Client: The target is a STAS domain-containing protein from Streptomyces: MDRQTVGSVNRGRLRVGVRTEGRSEIVTVAGELDHHTAELLRAPLDDALEQGRARLVIDCSQLEFCDSTGLNVLLGARLKAEAAGGGVHLVSMLPVVARVFEITGADAVFTVHGSMEDALTD

The starting minibinder is: SSRRERIRRLVERRLENFVERLAALFERQQGRRLTREERRRIERRFGPAFREVLVELQGEADGASDAEFEEAERLARRLFDALFDIVRELLERQ

Predicted structure:
Amino acid sequence: MDRQTVGSVNRGRLRVGVRTEGRSEIVTVAGELDHHTAELLRAPLDDALEQGRARLVIDCSQLEFCDSTGLNVLLGARLKAEAAGGGVHLVSMLPVVARVFEITGADAVFTVHGSMEDALTD
Amino acid sequence: SSRRERIRRLVERRLENFVERLAALFERQQGRRLTREERRRIERRFGPAFREVLVELQGEADGASDAEFEEAERLARRLFDALFDIVRELLERQ
Repeated sequence: MDRQTVGSVNRGRLRVGVRTEGRSEIVTVAGELDHHTAELLRAPLDDALEQGRARLVIDCSQLEFCDSTGLNVLLGARLKAEAAGGGVHLVSMLPVVARVFEITGADAVFTVHGSMEDALTD
Repeated sequence: SSRRERIRRLVERRLENFVERLAALFERQQGRRLTREERRRIERRFGPAFREVLVELQGEADGASDAEFEEAERLARRLFDALFDIVRELLERQ
């Protein structure tokens, strides 16, 4: 066992929490969403969709980075959610991630909200 | 300063690389070479955004320690690498 006092790829670079609120499945993401961590998000999104919860709200307020692998997870969830009559909502993106989404045009692909309140009343 | 010039070179190289890679992607999708005018349109679409990042990075470099600057430079390279891959994913799925 390594004594990892300087942080490593395996020390929780992404944390994912899930809660239900009304008709929405709220999925909180914190840290970096990339090829190392993408499965940590894909699995609970797939689980929610398999349970018939197709209105997915992704709380991005602690999401610090997102690469193309992370985007691919979100796009896949969007496709499945929309096929089930729901959708994917991205909430409260931090400036770095929001800038990446704006430059690439990814922000036009998703429903984006500035606050959780807006996402839950939509 | 030399930090500002280093950042300028970094961003210019990344924009050039981004334009070339995106043009190559379009050429594969269309089965033809892009014209000079089509390549210029790519540069006009994305150049302003890269220049905005340039100005921001140059501002952050002022007053940073050497370690802070090196970390910012590493994060910027990671950001630029992600931009092309994200655009590619969006184009291939749309």

Consultant: All structures and binding effects here are computed rather than measured.

Client: The first variant changes binder leucine 54 to glycine. Leu54, in helix 2, makes no lasting target contact. What's the binding verdict?

Consultant: Very favorable: predicted binding is much stronger, and this becomes the best design so far. Gly54 makes no lasting contact either, so the contacts don't explain the gain. Removing the side chain might let the binder's helices settle differently.

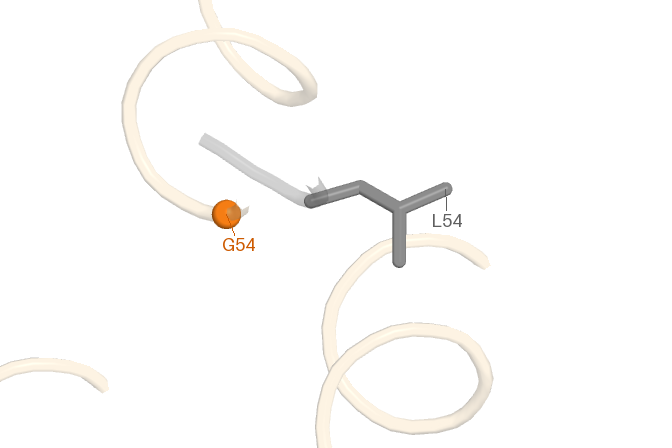
Leucine 54 to glycine, with no target residue near enough to draw; close-ups show the old side chain gray, the new one orange and target residues blue. The close-ups each come from a single predicted structure, whose polar contacts are dashed; the text follows the consensus of the predictions, so the two can differ.

Client: Is leucine 90 to tyrosine harmful or helpful to the complex? Leu90, in helix 3, rests against the target's Leu71, Thr104 and Ala106.

Consultant: Very harmful, by prediction, so Leu90 stays. The variant has no reliable bound arrangement from which to read contacts. Possibly a rigid ring with a polar tip is too large for the space leucine fills.

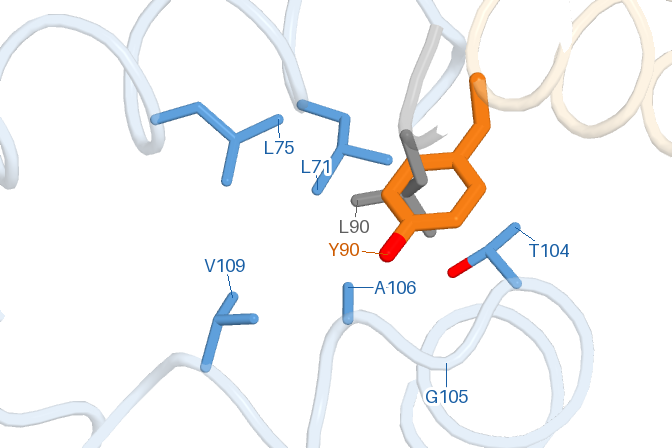
Leucine 90 to tyrosine, with target Leu71, Leu75, Thr104, Gly105, Ala106 and Val109.

Client: What verdict would you give leucine 83 to valine? This helix 3 residue touches the target's Val100 and Ile103.

Consultant: Unfavorable; predicted binding goes down, and leucine is kept. Val83 touches both residues and also the target's Thr104, so contacts alone don't explain the loss. Valine branches close to the backbone and generally suits helices less well, which may contribute.

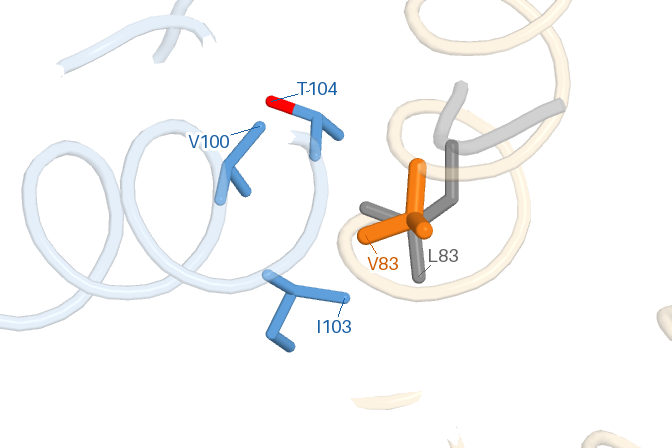
Leucine 83 to valine, with target Val100, Ile103 and Thr104.

Client: Take arginine 14 to glutamate in helix 1 with glutamine 58 to glutamate in helix 2. Neither original residue steadily contacts the target. True or false: this changes binding very little.

Consultant: False; predicted binding deteriorates sharply, and the pair is dropped. Neither glutamate steadily contacts the target either. The added negative charge might disturb the binder's fold or its attraction to the target, but neither substitution can be singled out.

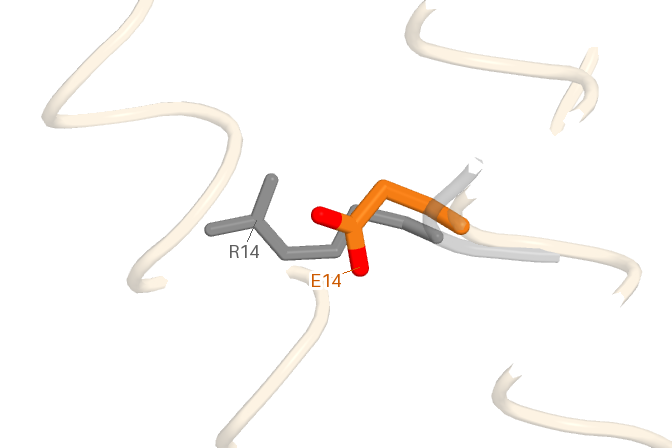
Arginine 14 to glutamate, with no target residue within drawing range.

Client: Is alanine 49 to tyrosine with glutamate 89 to leucine favorable or unfavorable? Ala49, in helix 2, touches target Ile103. Glu89, in helix 3, lies against target Asn72 and hydrogen-bonds to it.

Consultant: Favorable in the predictions, making this the best design so far. Tyr49 lies against the target's Arg99 and Val100, while Leu89 spans its Ser68, Leu71, Asn72 and Leu75. Both plausibly bury more nonpolar surface, though their shares can't be separated.

Elsewhere, binder Leu79 gains target Phe65 and Val96, and binder Ala82 gains Phe65. The binder's Leu79 and Leu83 loosen from target Val100, and its Glu56 loses a salt bridge to target Arg99.

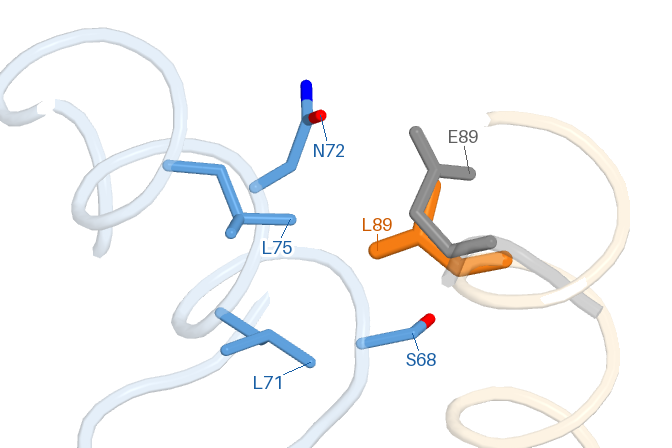
Glutamate 89 to leucine, with target Ser68, Leu71, Asn72 and Leu75.

Client: Would you expect arginine 88 to glutamine to loosen the binder's hold? Arg88 is in helix 3, without a steady target contact.

Consultant: No, the predicted hold is essentially unchanged, and Arg88 stays. Gln88 also stays clear of the target, which probably explains why losing this charge matters little.

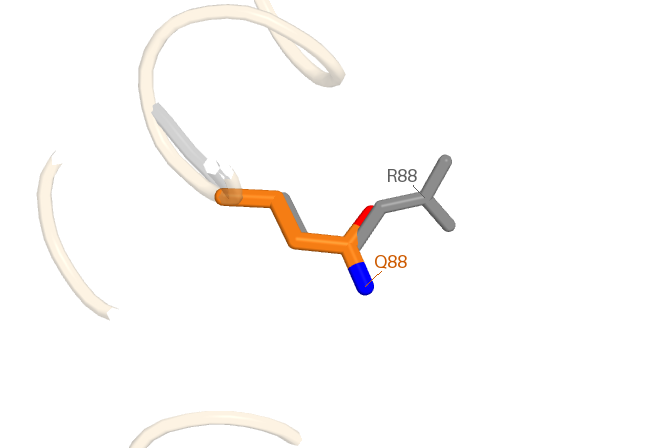
Arginine 88 to glutamine, with no target residue close enough to show.

Client: What's the verdict on leucine 89 to tryptophan? Leu89 covers the target's Ser68, Leu71, Asn72 and Leu75.

Consultant: Strongly unfavorable: predicted binding is much weaker, so leucine remains. Trp89 keeps Leu71, Asn72 and Leu75 but loses Ser68, and the binder shifts on the target. Binder Leu90 loses target Leu71, and binder Arg93 loses its hydrogen bond to target Asn72. The bulky ring seems to push its neighbors out of position.

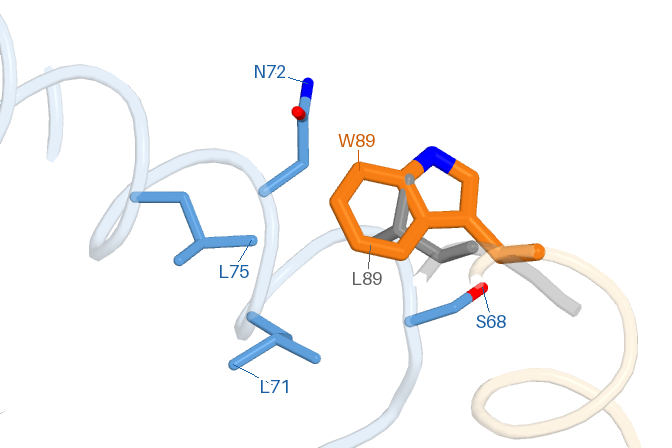
Leucine 89 to tryptophan, with target Ser68, Leu71, Asn72 and Leu75.

Client: Is glutamate 52 to tyrosine with valine 87 to histidine harmful or helpful? Glu52, in helix 2, forms a salt bridge with target Arg99. Val87, in helix 3, touches target Thr104.

Consultant: The prediction is very harmful, and neither is kept. Tyr52 lies against the target's Val96 and Arg99 but cannot form the salt bridge. His87 still meets Thr104, while binder Leu89 loses target Leu75. The missing charge pair, crowding by histidine, or both could be responsible.

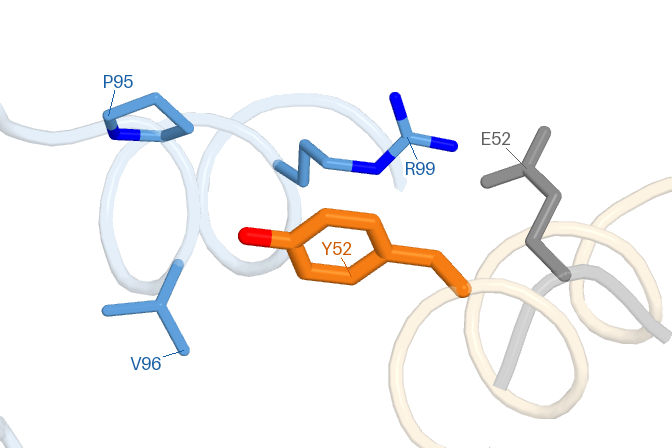
Glutamate 52 to tyrosine, with target Pro95, Val96 and Arg99.

Client: How would you judge arginine 45 to histidine with leucine 89 to lysine? Arg45, in helix 2, hydrogen-bonds to the backbone of target Glu102 and Ile103 and leans on Ile103. Leu89 covers the target patch around Leu71 and Leu75.

Consultant: Unfavorable; computed binding goes down, and both are set aside. His45 keeps the Ile103 interactions but loses the bond to Glu102. Lys89 only grazes the target's Leu71, Asn72 and Leu75. Histidine's shorter reach and lysine's charge beside nonpolar residues are both plausible costs.

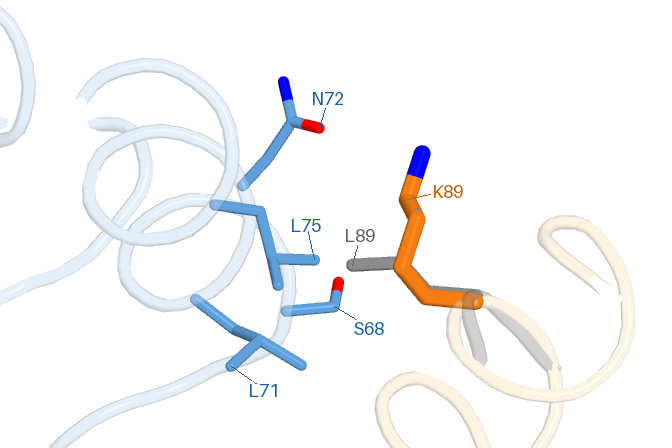
Leucine 89 to lysine, with target Ser68, Leu71, Asn72 and Leu75.

Client: Consider phenylalanine 46 to alanine with arginine 78 to alanine. Phe46, in helix 2, touches target Ile103. Arg78, in helix 3, forms salt bridges with target Glu32 and Asp34, rests on Phe65 and sits near the like-charged Arg13. True or false: binding barely changes.

Consultant: False; modelled binding deteriorates greatly, so both original residues stay. Ala46 has no lasting target contact, and Ala78 keeps only Phe65. Any relief from repulsion by Arg13 is apparently outweighed by losing an aromatic contact and the salt bridges together.

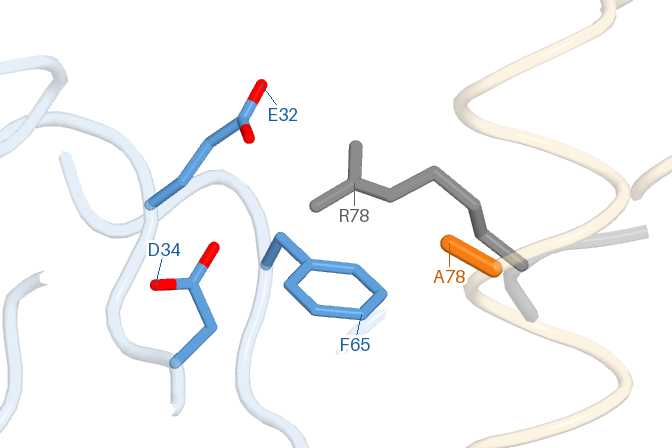
Arginine 78 to alanine, with target Glu32, Asp34 and Phe65.

Client: Is leucine 83 to methionine with aspartate 85 to glutamine favorable or unfavorable? Both are in helix 3. Leu83 now only brushes the target's Val100, Ile103 and Thr104, and Asp85 brushes its Ser68.

Consultant: Unfavorable by prediction, and the pair is dropped. Met83 contacts all three residues more fully, while Gln85 still only skims Ser68. The contacts don't account for the decline, and either substitution could cause it. As with valine at 83, touching more of the target is no guarantee of improvement.

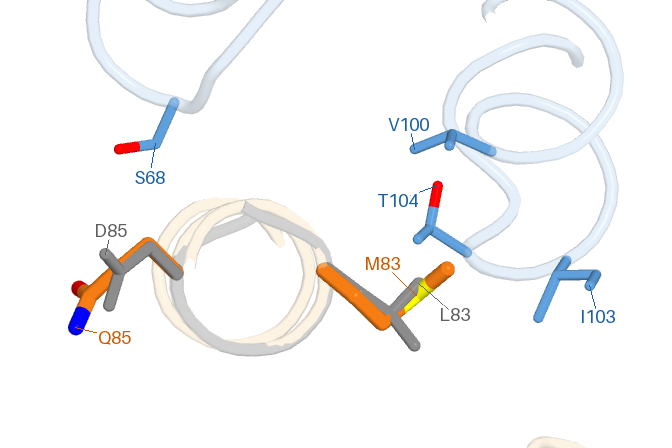
Leucine 83 to methionine and aspartate 85 to glutamine, with target Ser68, Val100, Ile103 and Thr104.

Client: Would isoleucine 86 to valine loosen the hold? Ile86, in helix 3, nestles among the target's Asp67, Ser68, Leu71 and Thr104.

Consultant: Yes, the predicted hold loosens, so isoleucine remains. Val86 loses Asp67 and keeps the others. Valine is one carbon smaller, which suggests that this spot needs isoleucine's full length to fill it.

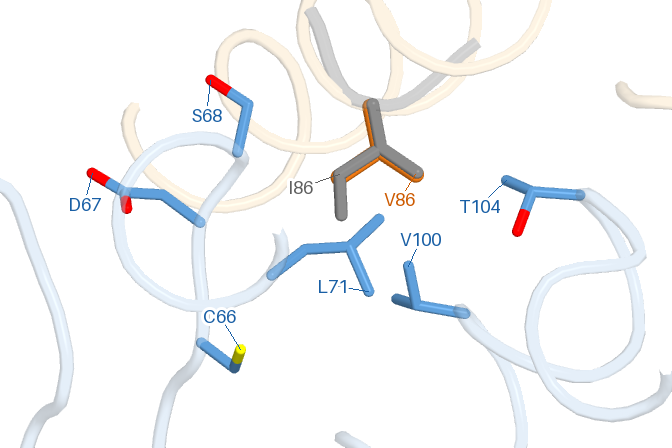
Isoleucine 86 to valine, with target Cys66, Asp67, Ser68, Leu71, Val100 and Thr104.

Client: What's the binding verdict on arginine 45 to leucine? Arg45 has those backbone hydrogen bonds to target Glu102 and Ile103.

Consultant: Unfavorable: predicted binding is weaker, and arginine is kept. Leu45 makes only glancing contact with Ile103. These target residues end a helix, where backbone carbonyls typically welcome a hydrogen-bond donor and positive charge. Leucine's side chain offers neither, which likely explains the loss.

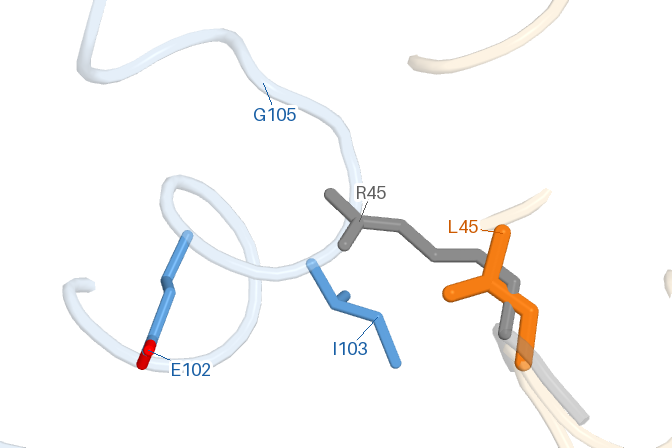
Arginine 45 to leucine, with target Glu102, Ile103 and Gly105.

Client: Is leucine 79 to alanine harmful or helpful? Leu79, in helix 3, sits against the target's Phe65 and Val96.

Consultant: Helpful, the predictions say, and this becomes the best design so far. Ala79 only grazes Phe65, and binder Arg78 loses its salt bridge to target Asp34, but binder Leu83 now settles against target Ile103. The smaller side chain may let the helix seat better, although the contacts don't establish that.

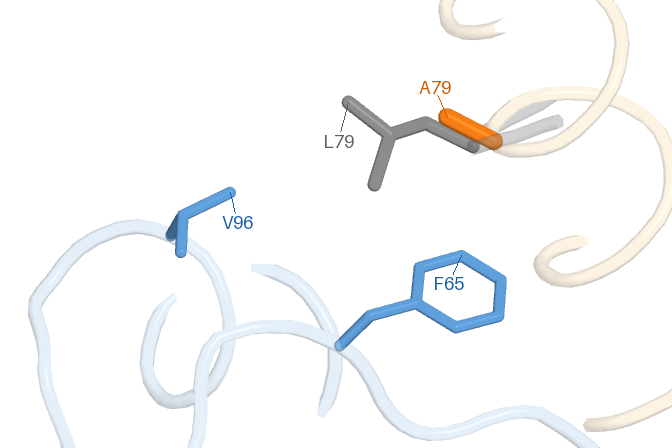
Leucine 79 to alanine, with target Phe65 and Val96.

Client: What verdict would you give arginine 45 to aspartate with aspartate 85 to serine? Arg45 still bonds to the backbone of target Glu102 and Ile103, and Asp85 skims target Ser68.

Consultant: Very unfavorable; predicted binding falls steeply, and neither is carried forward. Asp45 has no lasting target contact. Ser85 gains a hydrogen bond to Ser68, while binder Arg78 regains its salt bridge to target Asp34 and moves clear of target Arg13. A short, negative side chain should suit backbone carbonyls poorly, consistent with the other results at 45, but serine's part isn't isolated.

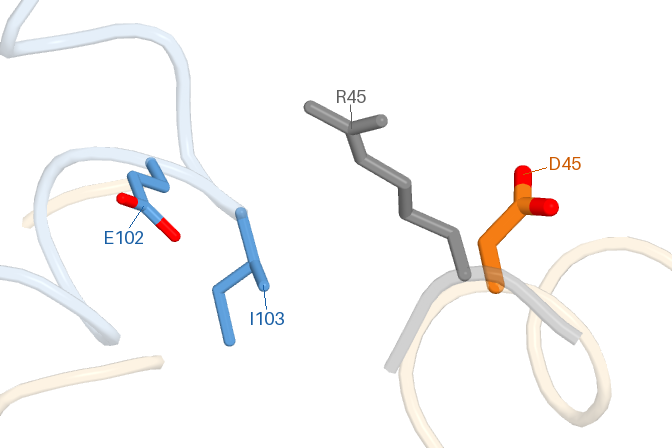
Arginine 45 to aspartate, with target Glu102 and Ile103.

Client: Glutamine 30, in helix 1, has no steady target contact. True or false: glutamine 30 to arginine changes binding very little.

Consultant: True, as computed, so glutamine stays. Arg30 makes no lasting contact either, and its charge is presumably too remote from the interface to matter.

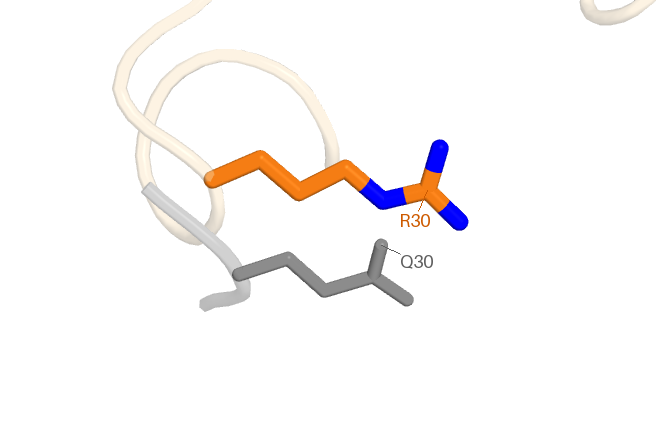
Glutamine 30 to arginine, with no target residue near enough to appear.

Client: Which design is best overall?

Consultant: The one combining leucine 54 to glycine, alanine 49 to tyrosine, glutamate 89 to leucine and leucine 79 to alanine. It is predicted to bind far better than the start, with a confidently modelled interface.

Its sequence is: SSRRERIRRLVERRLENFVERLAALFERQQGRRLTREERRRIERRFGPYFREVGVELQGEADGASDAEFEEAERLARRAFDALFDIVRLLLERQ

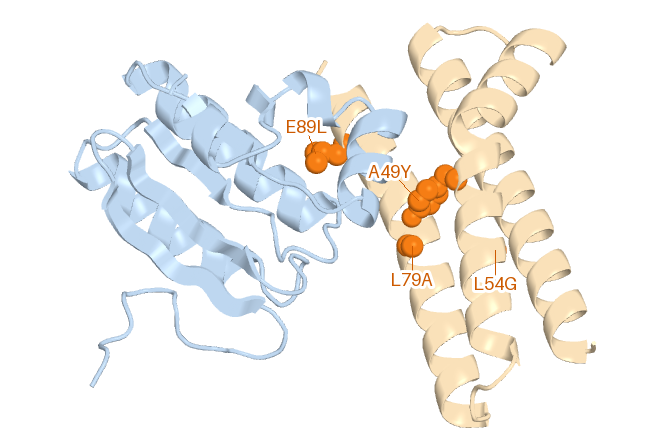
The whole final complex, with the target pale blue, the binder pale orange and side chains that differ from the start as orange spheres.

Client: What does this target want from a binder?

Consultant: The predictions favor nonpolar side chains of the right size along binder helix 3. Ile86, Val87, Leu89 and Leu90 cover the target surface around Leu71, Leu75 and Thr104, with Leu83 against target Ile103 and small alanines at 79 and 82. From helix 2, the binder's aromatic Phe46 meets target Ile103, and Tyr49 spans target Arg99, Val100 and Ile103.

Around that core, they favor keeping the binder's charged partners: Arg45 for the target backbone at Glu102 and Ile103, Glu52 for target Arg99, and Arg78 for target Glu32. The evidence for Phe46, Tyr49, Glu52, Arg78 and Val87 comes only from paired substitutions. Glycine at binder position 54 is strongly favored despite making no steady contact.

They argue against large rings at binder positions 89 and 90, valine at 83 or 86, and giving up arginine at 45. Positions away from the interface also need care, since glutamates at 14 and 58 together are predicted to weaken binding sharply.